# Substitutions in an antibody Fv against a Caudoviricetes receiver domain protein

The target was the cyclic-phosphate processing Receiver domain-containing protein from unclassified Caudoviricetes.

Target sequence (residues unprefixed): MALSDYVLFLDDEREPAESLEHAEVARNYWEFVEIIEELGIPRHVAFDHDIGDDYYNGKKCAEYLAERFYDQPWDAKHFTYSIHSQNPVGAENIRAFLENMKRHFANE

Starting Fv (heavy H: and light L:, each numbered sequentially): VH: EVQLLESGGGLVQPGGSLRLSCAASGFRFGYFAMSWVRQAPGKGLEWVSAISEIGGNTYYADSVKGRFTISRDNSKNTLYLQMNSLRAEDTAVYYCAKVSVRYAGLQFWGQGTLVTVSS VL: DIVMTQSPDSLAVSLGERATINCKSSQSLFNSKRKKDALAWYQQKPGQPPKLLIYWASNRLSGVPDRFSGSGSGTDFTLTISSLQAEDVAVYYCQQGLTDRLTFGQGTKVEIK

Backbone model:
């Protein structure tokens, strides 16, 4: 399935840079889920980790996204992401998780 | 497309009980909080109850607290409202609504089901 | 609970004229994370469920005509219909979305004069 032609920016406080000024913005996990459920999987996600809830954080958003990729044959090879978190452990956890997911779909 | 279909309304005597259902389709039900809103004939909207995505948190208007119980079965895509100790002032059309965090409001509404509490 | 109070209760406006509906909350609806007020406006036509028109005080939902606008902040909010049309005859409700207890105003009936 083709990805939707939009960018999703996840951050509880910051605005996206000018290069992403037309991105959809999610301020928490529930908005992240709501946007993807309504618009489909975006071609790019810009992640933050710390988004105002200790459990429902940026890693949980990445986990939800992976569930969507596993549920249906979405075109994961054209999916890209970036991480702008100031939490280096959180950023690495998101990166490692998503790289492992992308390796899984590259072998499919 | 999102669809919400309420059922279970009808005529009931004061002190009686009734269980409303709301069948949801067109979205992943278990990812969204849900709400009940009622409207007495000729009157305004009154928020009744809300429930979180997995059912861990429930909220009630003071007018129904202790008498009404909101619940959900995510495996059946169904929202429920158990109404006990019904009173004449509970007479209303009861709407099921999908909560939107993005809009901080109730994005999609059902057509409602009428509950009449009368002797 | 946050009490929502609308004025007027009823309003008669000539076709093509401006309709103005006020909503006041018992406490500020400002959300510091969003830097916006959690105030929604709904339209309810006879025999129909309510329809969301405005969210975060001033944002129109897709498909809502641009004659509808929301304004205000803090505790004082306004819905304006810049040029009333026949199909705008309805009851309008404000609603606070700041808390999980989504309370409504009492409604304002808009009629054609």
């Amino acid at each position: 399935m083709a990805l939707s032609d939009y960018v999703l920016f996840l951050d509880d406080e910051r605005e996206p840079a000018e290069s992403l000024e037309h991105a959809e913005v999610a301020r928490n996990y529930w908005e992240f889920v709501e946007i993807i459920e309504e618009l489909g999987i975006p071609r790019h996600v810009a992640f933050d980790h710390d988004i105002g809830d200790d459990y429902y954080n940026g890693k949980k958003c990445a986990e939800y996204l992976a569930e969507r990729f596993y549920d249906q044959p979405w075109d994961a090879k054209h999916f890209t992401y970036s991480i702008h978190s100031q939490n280096p452990v959180g950023a690495e956890n998101i990166r490692a998780f998503l790289e492992n997911m992308k390796r899984h779909f590259a072998n499919e | 497309e999102v669809q919400l279909l309420e059922s279970g309304g009808g005529l009931v005597q004061p002190g009686g009980s009734l269980r409303l259902s709301c069948a949801a389709s067109g979205f992943r039900f278990g990812y969204f909080a849900m709400s009940w809103v009622r409207q007495a004939p000729g009157k305004g909207l009154e928020w009744v109850s809300a429930i979180s995505e997995i059912g861990g948190n429930t909220y009630y208007a003071d007018s129904v607290k202790g008498r009404f119980t909101i619940s959900r079965d995510n495996s059946k895509n169904t929202l429920y409202l158990q109404m006990n100790s019904l009173r004449a002032e509970d007479t209303a059309v009861y709407y099921c609504a999908k909560v939107s965090v993005r809009y901080a409001g109730l994005q999609f509404w059902g057509q409602g089901t009428l509950v009449t509490v009368s002797s | 609970d946050i009490v929502m109070t609308q004025s007027p209760d009823s309003l008669a406006v000539s076709l093509g004229e401006r309709a103005t509906i006020n909503c006041k909350s018992s406490q500020s609806l400002f959300n510091s994370k969003r830097k916006k007020d959690a105030l929604a406006w709904y339209q309810q036509k006879p025999g129909q469920p309510p329809k969301l028109l405005i969210y975060w005080a001033s944002n129109r939902l897709s498909g809502v005509p641009d004659r509808f606008s929301g304004s205000g902040s803090g505790t004082d909010f306004t819905l304006t219909i810049s040029s009333l049309q026949a199909e705008d005859v309805a009851v309008y409700y404000c609603q606070q979305g700041l808390t999980d207890r989504l309370t409504f105003g009492q409604g304002t009936k808009v009629e054609i004069k």

All structures and binding changes were computed from predicted interfaces, and none was measured.

## 1. H:Y31F

H:Y31F was predicted to be very harmful. In CDR-H1, H:Y31 had rested against target V33 and Y64 and hydrogen-bonded to E67. Phenylalanine kept the ring but lacked the hydroxyl. The variant could not be placed reliably on the target, so the cause remained uncertain.

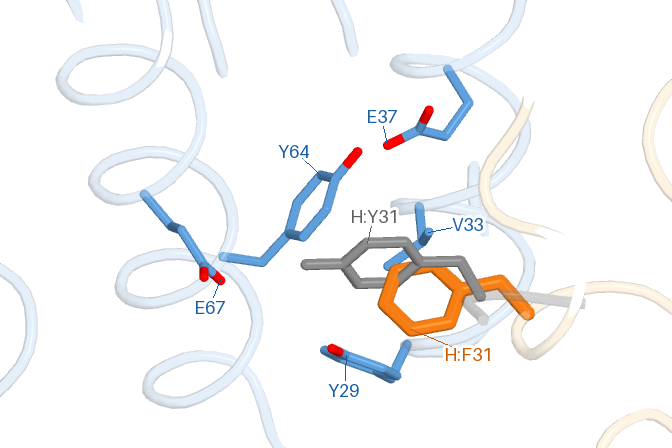
H:Y31F near target V33, Y64 and E67, with the old side chain gray, the new one orange and target residues blue. The close-ups each come from a single predicted structure, whose polar contacts are dashed; the text counts only contacts that most of the models share.

## 2. H:R28I, H:Y103P, L:R34L

Predicted binding was weaker with H:R28I, H:Y103P and L:R34L. H:R28 (CDR-H1) had formed salt bridges with E37 and D71, and L:R34 (CDR-L1) with E31, whereas H:Y103 (CDR-H3) only grazed E38. No dependable pose emerged, but removing positive charge from opposite these carboxylates plausibly contributed.

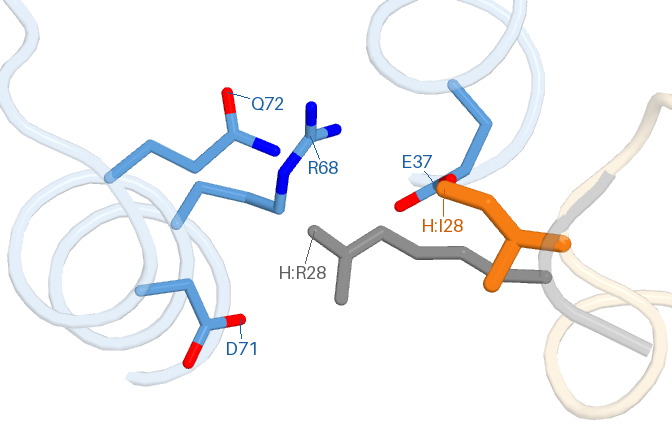
H:R28I overlaid on the earlier pose, near target E37, R68 and D71.

## 3. H:Y31N, H:Q107F, L:K33R

The combination of H:Y31N, H:Q107F and L:K33R was expected to hurt. It removed the H:Y31 ring and the CDR-H3 amide that hydrogen-bonded to E38, and reshaped the CDR-L1 cation paired with D12 and E13. The binding mode was unresolved, and no substitution could be singled out.

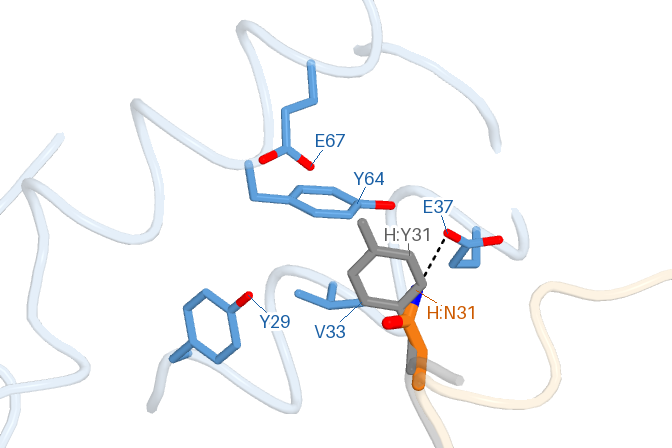
H:Y31N near target V33, Y64 and E67.

## 4. H:E53V, H:V101D, L:R34H

Computed binding went down sharply with H:E53V, H:V101D and L:R34H. H:E53 (CDR-H2) had hydrogen-bonded to W30, and L:R34 had paired with E31. H:V101 (CDR-H3) had lain against W30 and E31, its backbone bonded to E34. An aspartate among these glutamates would probably be repelled, although no reliable structure supported that inference.

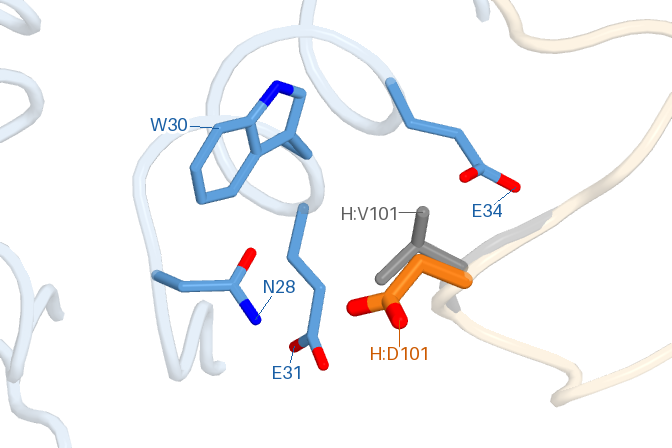
H:V101D overlaid on the earlier pose, near target W30, E31 and E34.

## 5. H:R28K, H:R102H, H:Y103G

H:R28K, H:R102H and H:Y103G together were predicted to destabilize the complex severely. H:R102 (CDR-H3) had bridged E24 and E38, lain along E34 and I35, and bonded to E34 through its backbone. Histidine, shorter and mostly neutral, seemed unlikely to keep those bridges. The pose was uncertain, and the other substitutions may also have mattered.

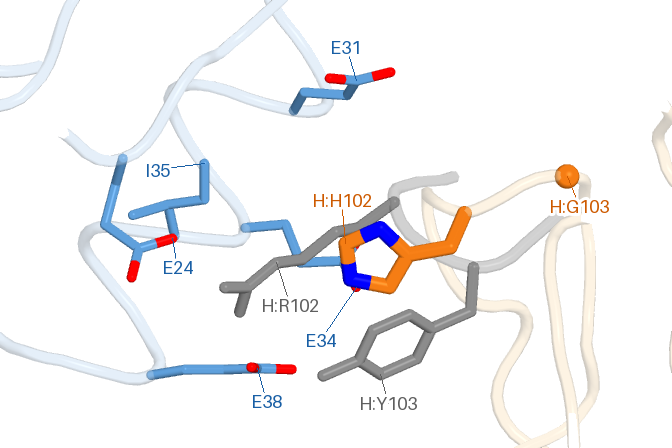
H:R102H and H:Y103G overlaid on the earlier pose, near target E24, E34, I35 and E38.

## 6. H:E53Q, H:I54E

H:E53Q with H:I54E was predicted to be helpful, and the variant became the running best. H:Q53 packed against W30 instead of hydrogen-bonding to it. H:E54 gained a hydrogen bond to Y56, in a target loop, where isoleucine had made no lasting contact. H:V101 lost touch with W30. Shifting the CDR-H2 carboxylate toward a tyrosine hydroxyl may have given it a better partner, but neither substitution was tested alone.

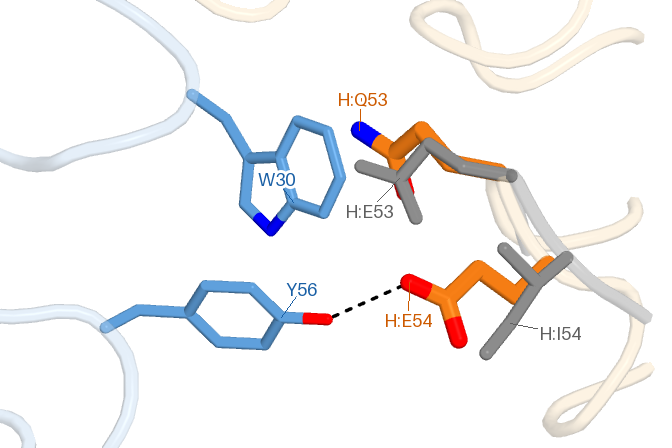
H:E53Q and H:I54E near target W30 and Y56.

## 7. H:Y103R

Predicted binding was stronger with H:Y103R, which was carried forward. In the running best, the tyrosine had hydrogen-bonded to E38. Arginine formed salt bridges with both E34 and E38, which lie a turn apart on a helix and suit a long cationic side chain. H:V101 also regained W30, and the L:K33 backbone bonded to R27. This isolated gain suggested that the acidic helix favored added positive charge.

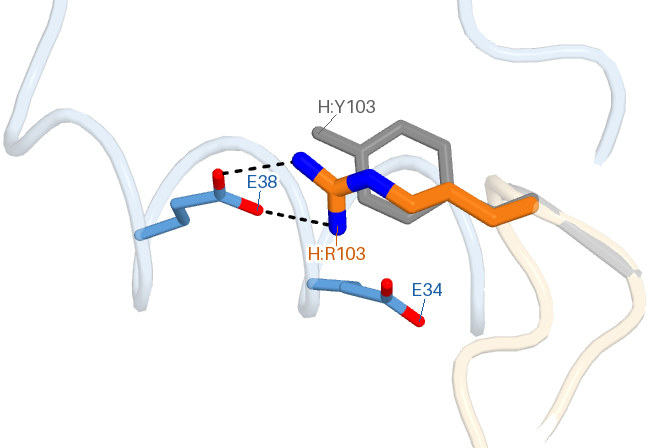
H:Y103R near target E34 and E38.

## 8. H:Y31Q, H:F32L

H:Y31Q and H:F32L were expected to hurt substantially. H:Y31 had covered W30, V33 and Y64 and bonded to E67, but glutamine touched only E37. Leucine kept the contact of H:F32 with E34 and lost that with E37. CDR-H1 thus gave up its packing on W30 and V33, a likely source of the loss.

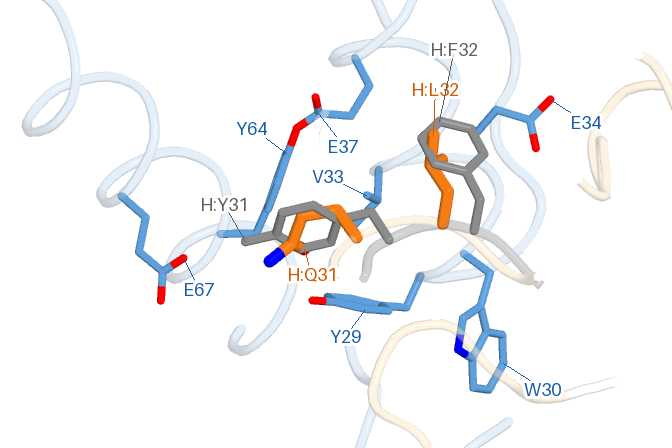
H:Y31Q and H:F32L near target W30, V33, E34, E37, Y64 and E67.

## 9. H:Y31V, H:F32Y, L:R34H

H:Y31V, H:F32Y and L:R34H were predicted to stabilize the complex, and all entered the running best. H:V31 relinquished Y64 and E67 but sat against W30, V33 and E37, while H:Y32 touched only E34. L:H34 stayed against R27 and replaced the E31 salt bridge with packing and a hydrogen bond.

Valine may have suited the hydrophobic patch, and histidine may have eased repulsion near R27, though credit could not be divided. The E67 hydrogen bond was dispensable here, so its loss alone was an incomplete explanation for variant 1.

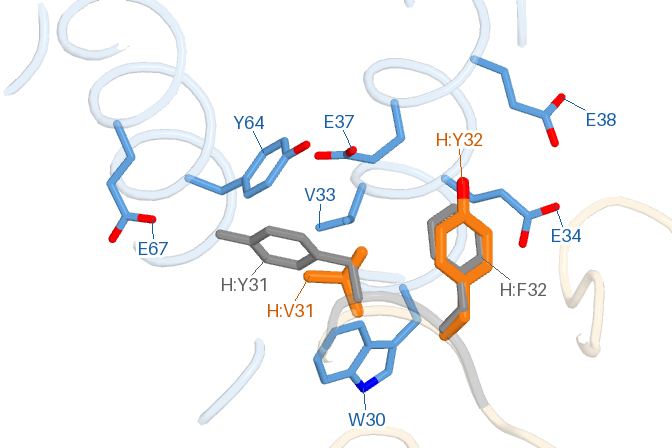
H:Y31V and H:F32Y near target W30, V33, E34, E37, Y64 and E67.

## 10. H:R28K, L:H34N

Computed binding went down with H:R28K and L:H34N. Lysine still touched E37 but lost the salt bridges to E37 and D71, suggesting that charge alone could not replace arginine's reach and broad guanidinium group. Asparagine kept the E31 hydrogen bond without the histidine's packing on R27 and E31. H:V31 also lost W30 and E37.

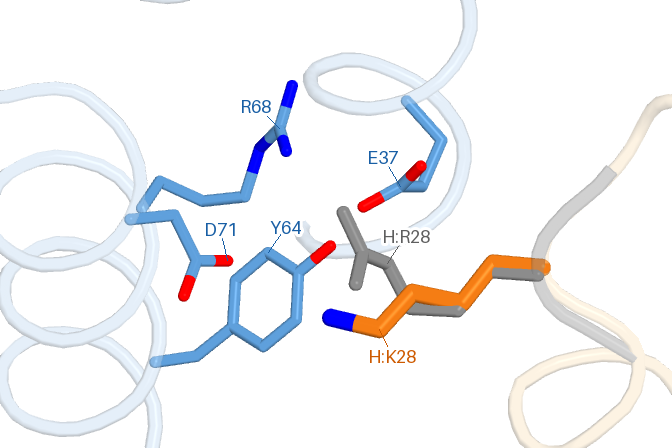
H:R28K near target E37, R68 and D71.

## 11. H:E54W, H:R102L, H:R103Y

H:E54W, H:R102L and H:R103Y were predicted to be highly harmful. They removed the carboxylate bonded to Y56 and the CDR-H3 arginines paired with E24, E34 and E38. No credible pose was obtained. Lost charge pairing was a likely cause, consistent with the advantage of arginine over tyrosine in variant 7.

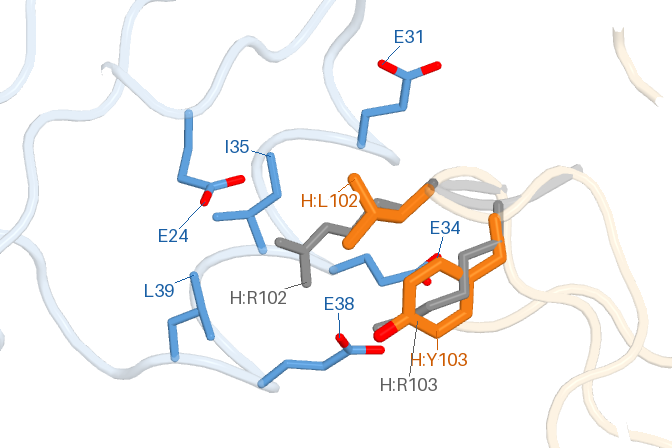
H:R102L and H:R103Y overlaid on the earlier pose, near target E24, E34, I35 and E38.

## 12. H:Y32W, H:Q53S

Predicted binding was weaker with H:Y32W and H:Q53S. Tryptophan spread from E34 onto E37 and E38, but the short serine scarcely reached W30. Elsewhere, H:V31 lost W30, H:E54 lost its bond to Y56, and H:V101 lost E31. The broader ring apparently did not compensate for the looser fit around W30.

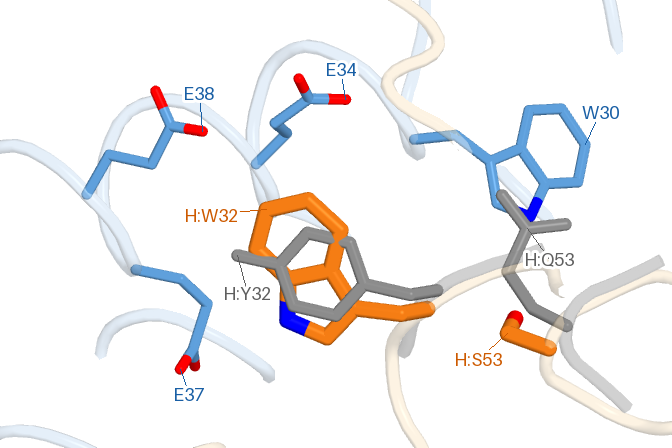
H:Y32W and H:Q53S near target W30, E34, E37 and E38.

## 13. H:R28M, L:K33R

H:R28M with L:K33R was predicted to destabilize the complex greatly. Neutral methionine touched E37 but could not form salt bridges with it or D71. L:R33 kept the backbone bond to R27 yet, despite its charge, lost the D12 salt bridge. H:V31 also lost E37. Losing ion pairs on both chains probably explained the drop.

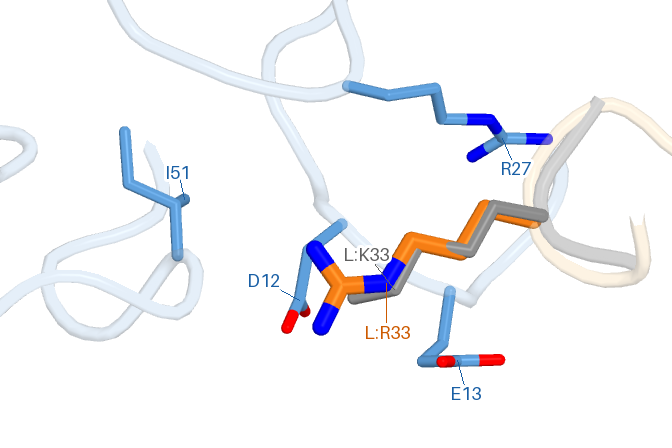
L:K33R near target D12, E13 and R27.

## 14. H:Y32N, L:H34Y

H:Y32N and L:H34Y were expected to hurt. Asparagine made no persistent contact where the ring had covered E34, although H:V101 now packed there. L:Y34 reproduced the histidine's contacts with R27 and E31, but neighboring L:K33 lost its bonds to D12 and R27. The larger ring may have disturbed CDR-L1.

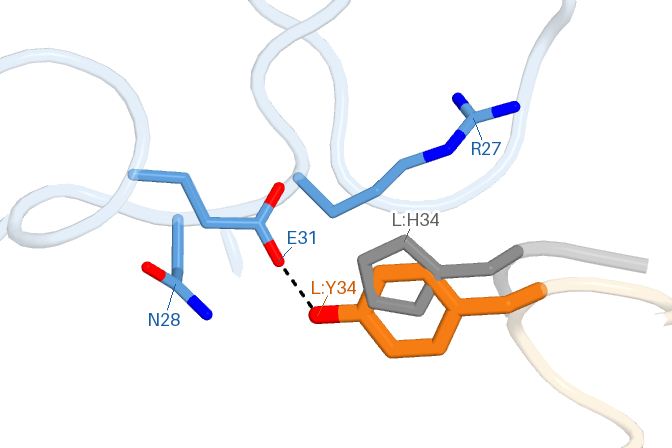
L:H34Y near target R27 and E31.

## 15. H:S100H

Computed binding went down with H:S100H alone. The CDR-H3 serine had hydrogen-bonded to E34. Histidine kept that bond, packed against E34 and added a bond to E38, but H:R103 lost its E34 salt bridge. The bulkier residue seemed to compete with a more valuable interaction.

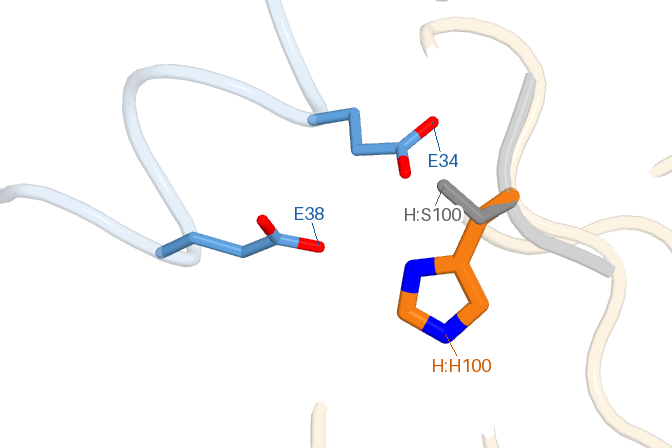
H:S100H near target E34 and E38.

## 16. H:V31I, H:Y32D, H:S100Q

Predicted binding was far weaker with H:V31I, H:Y32D and H:S100Q. Isoleucine kept V33 and E37 but lost W30, and aspartate replaced ring packing with a like charge beside E34. Glutamine lost the serine's hydrogen bond and merely brushed E34 and E38. H:R102 gained contact with E31, but H:R103 again lost its E34 salt bridge. Repulsion and crowding around E34 probably both contributed.

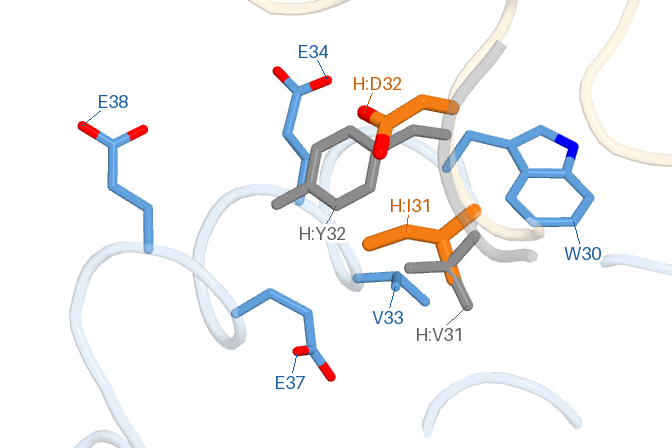
H:V31I and H:Y32D near target W30, V33, E34 and E37.

## What the predictions favored

Variant 9 was the best overall, with a confidently modelled interface and much stronger predicted binding than the start. It carried H:Y31V, H:F32Y, H:E53Q, H:I54E, H:Y103R and L:R34H.

Final sequence: VH: EVQLLESGGGLVQPGGSLRLSCAASGFRFGVYAMSWVRQAPGKGLEWVSAISQEGGNTYYADSVKGRFTISRDNSKNTLYLQMNSLRAEDTAVYYCAKVSVRRAGLQFWGQGTLVTVSS VL: DIVMTQSPDSLAVSLGERATINCKSSQSLFNSKHKKDALAWYQQKPGQPPKLLIYWASNRLSGVPDRFSGSGSGTDFTLTISSLQAEDVAVYYCQQGLTDRLTFGQGTKVEIK

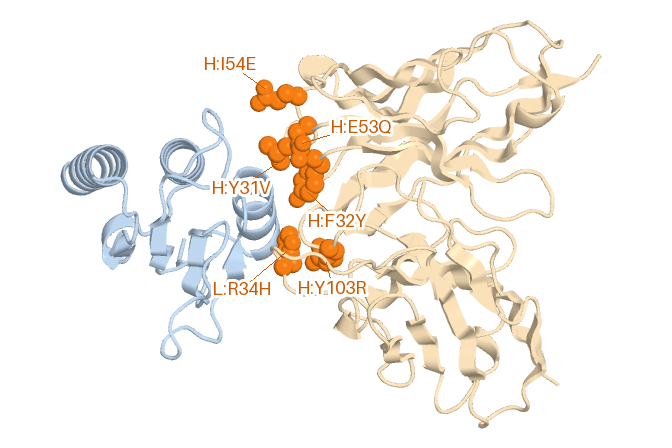
The final complex, with the target pale blue, the binder pale orange and side chains that differ from the start as orange spheres.

The predictions favored cations matched to the target's acidic surface: H:R102 and H:R103 for E24, E34 and E38, H:R28 for E37 and D71, and L:K33 and L:K35 for D12 and E15. Around W30, they favored close packing by H:V31, H:V101 and H:Q53, with H:E54 accepting a hydrogen bond from Y56. A small H:S100 and an aromatic H:Y32 suited E34, and L:H34 fitted against R27 and E31.

They disfavored carboxylates facing E31 or E34, removal of the heavy-chain arginines, lysine–arginine swaps at H:R28 or L:K33, and extra bulk at H:S100. Most of these preferences were inferred from combined substitutions, and they were clearest for the isolated changes in CDR-H3.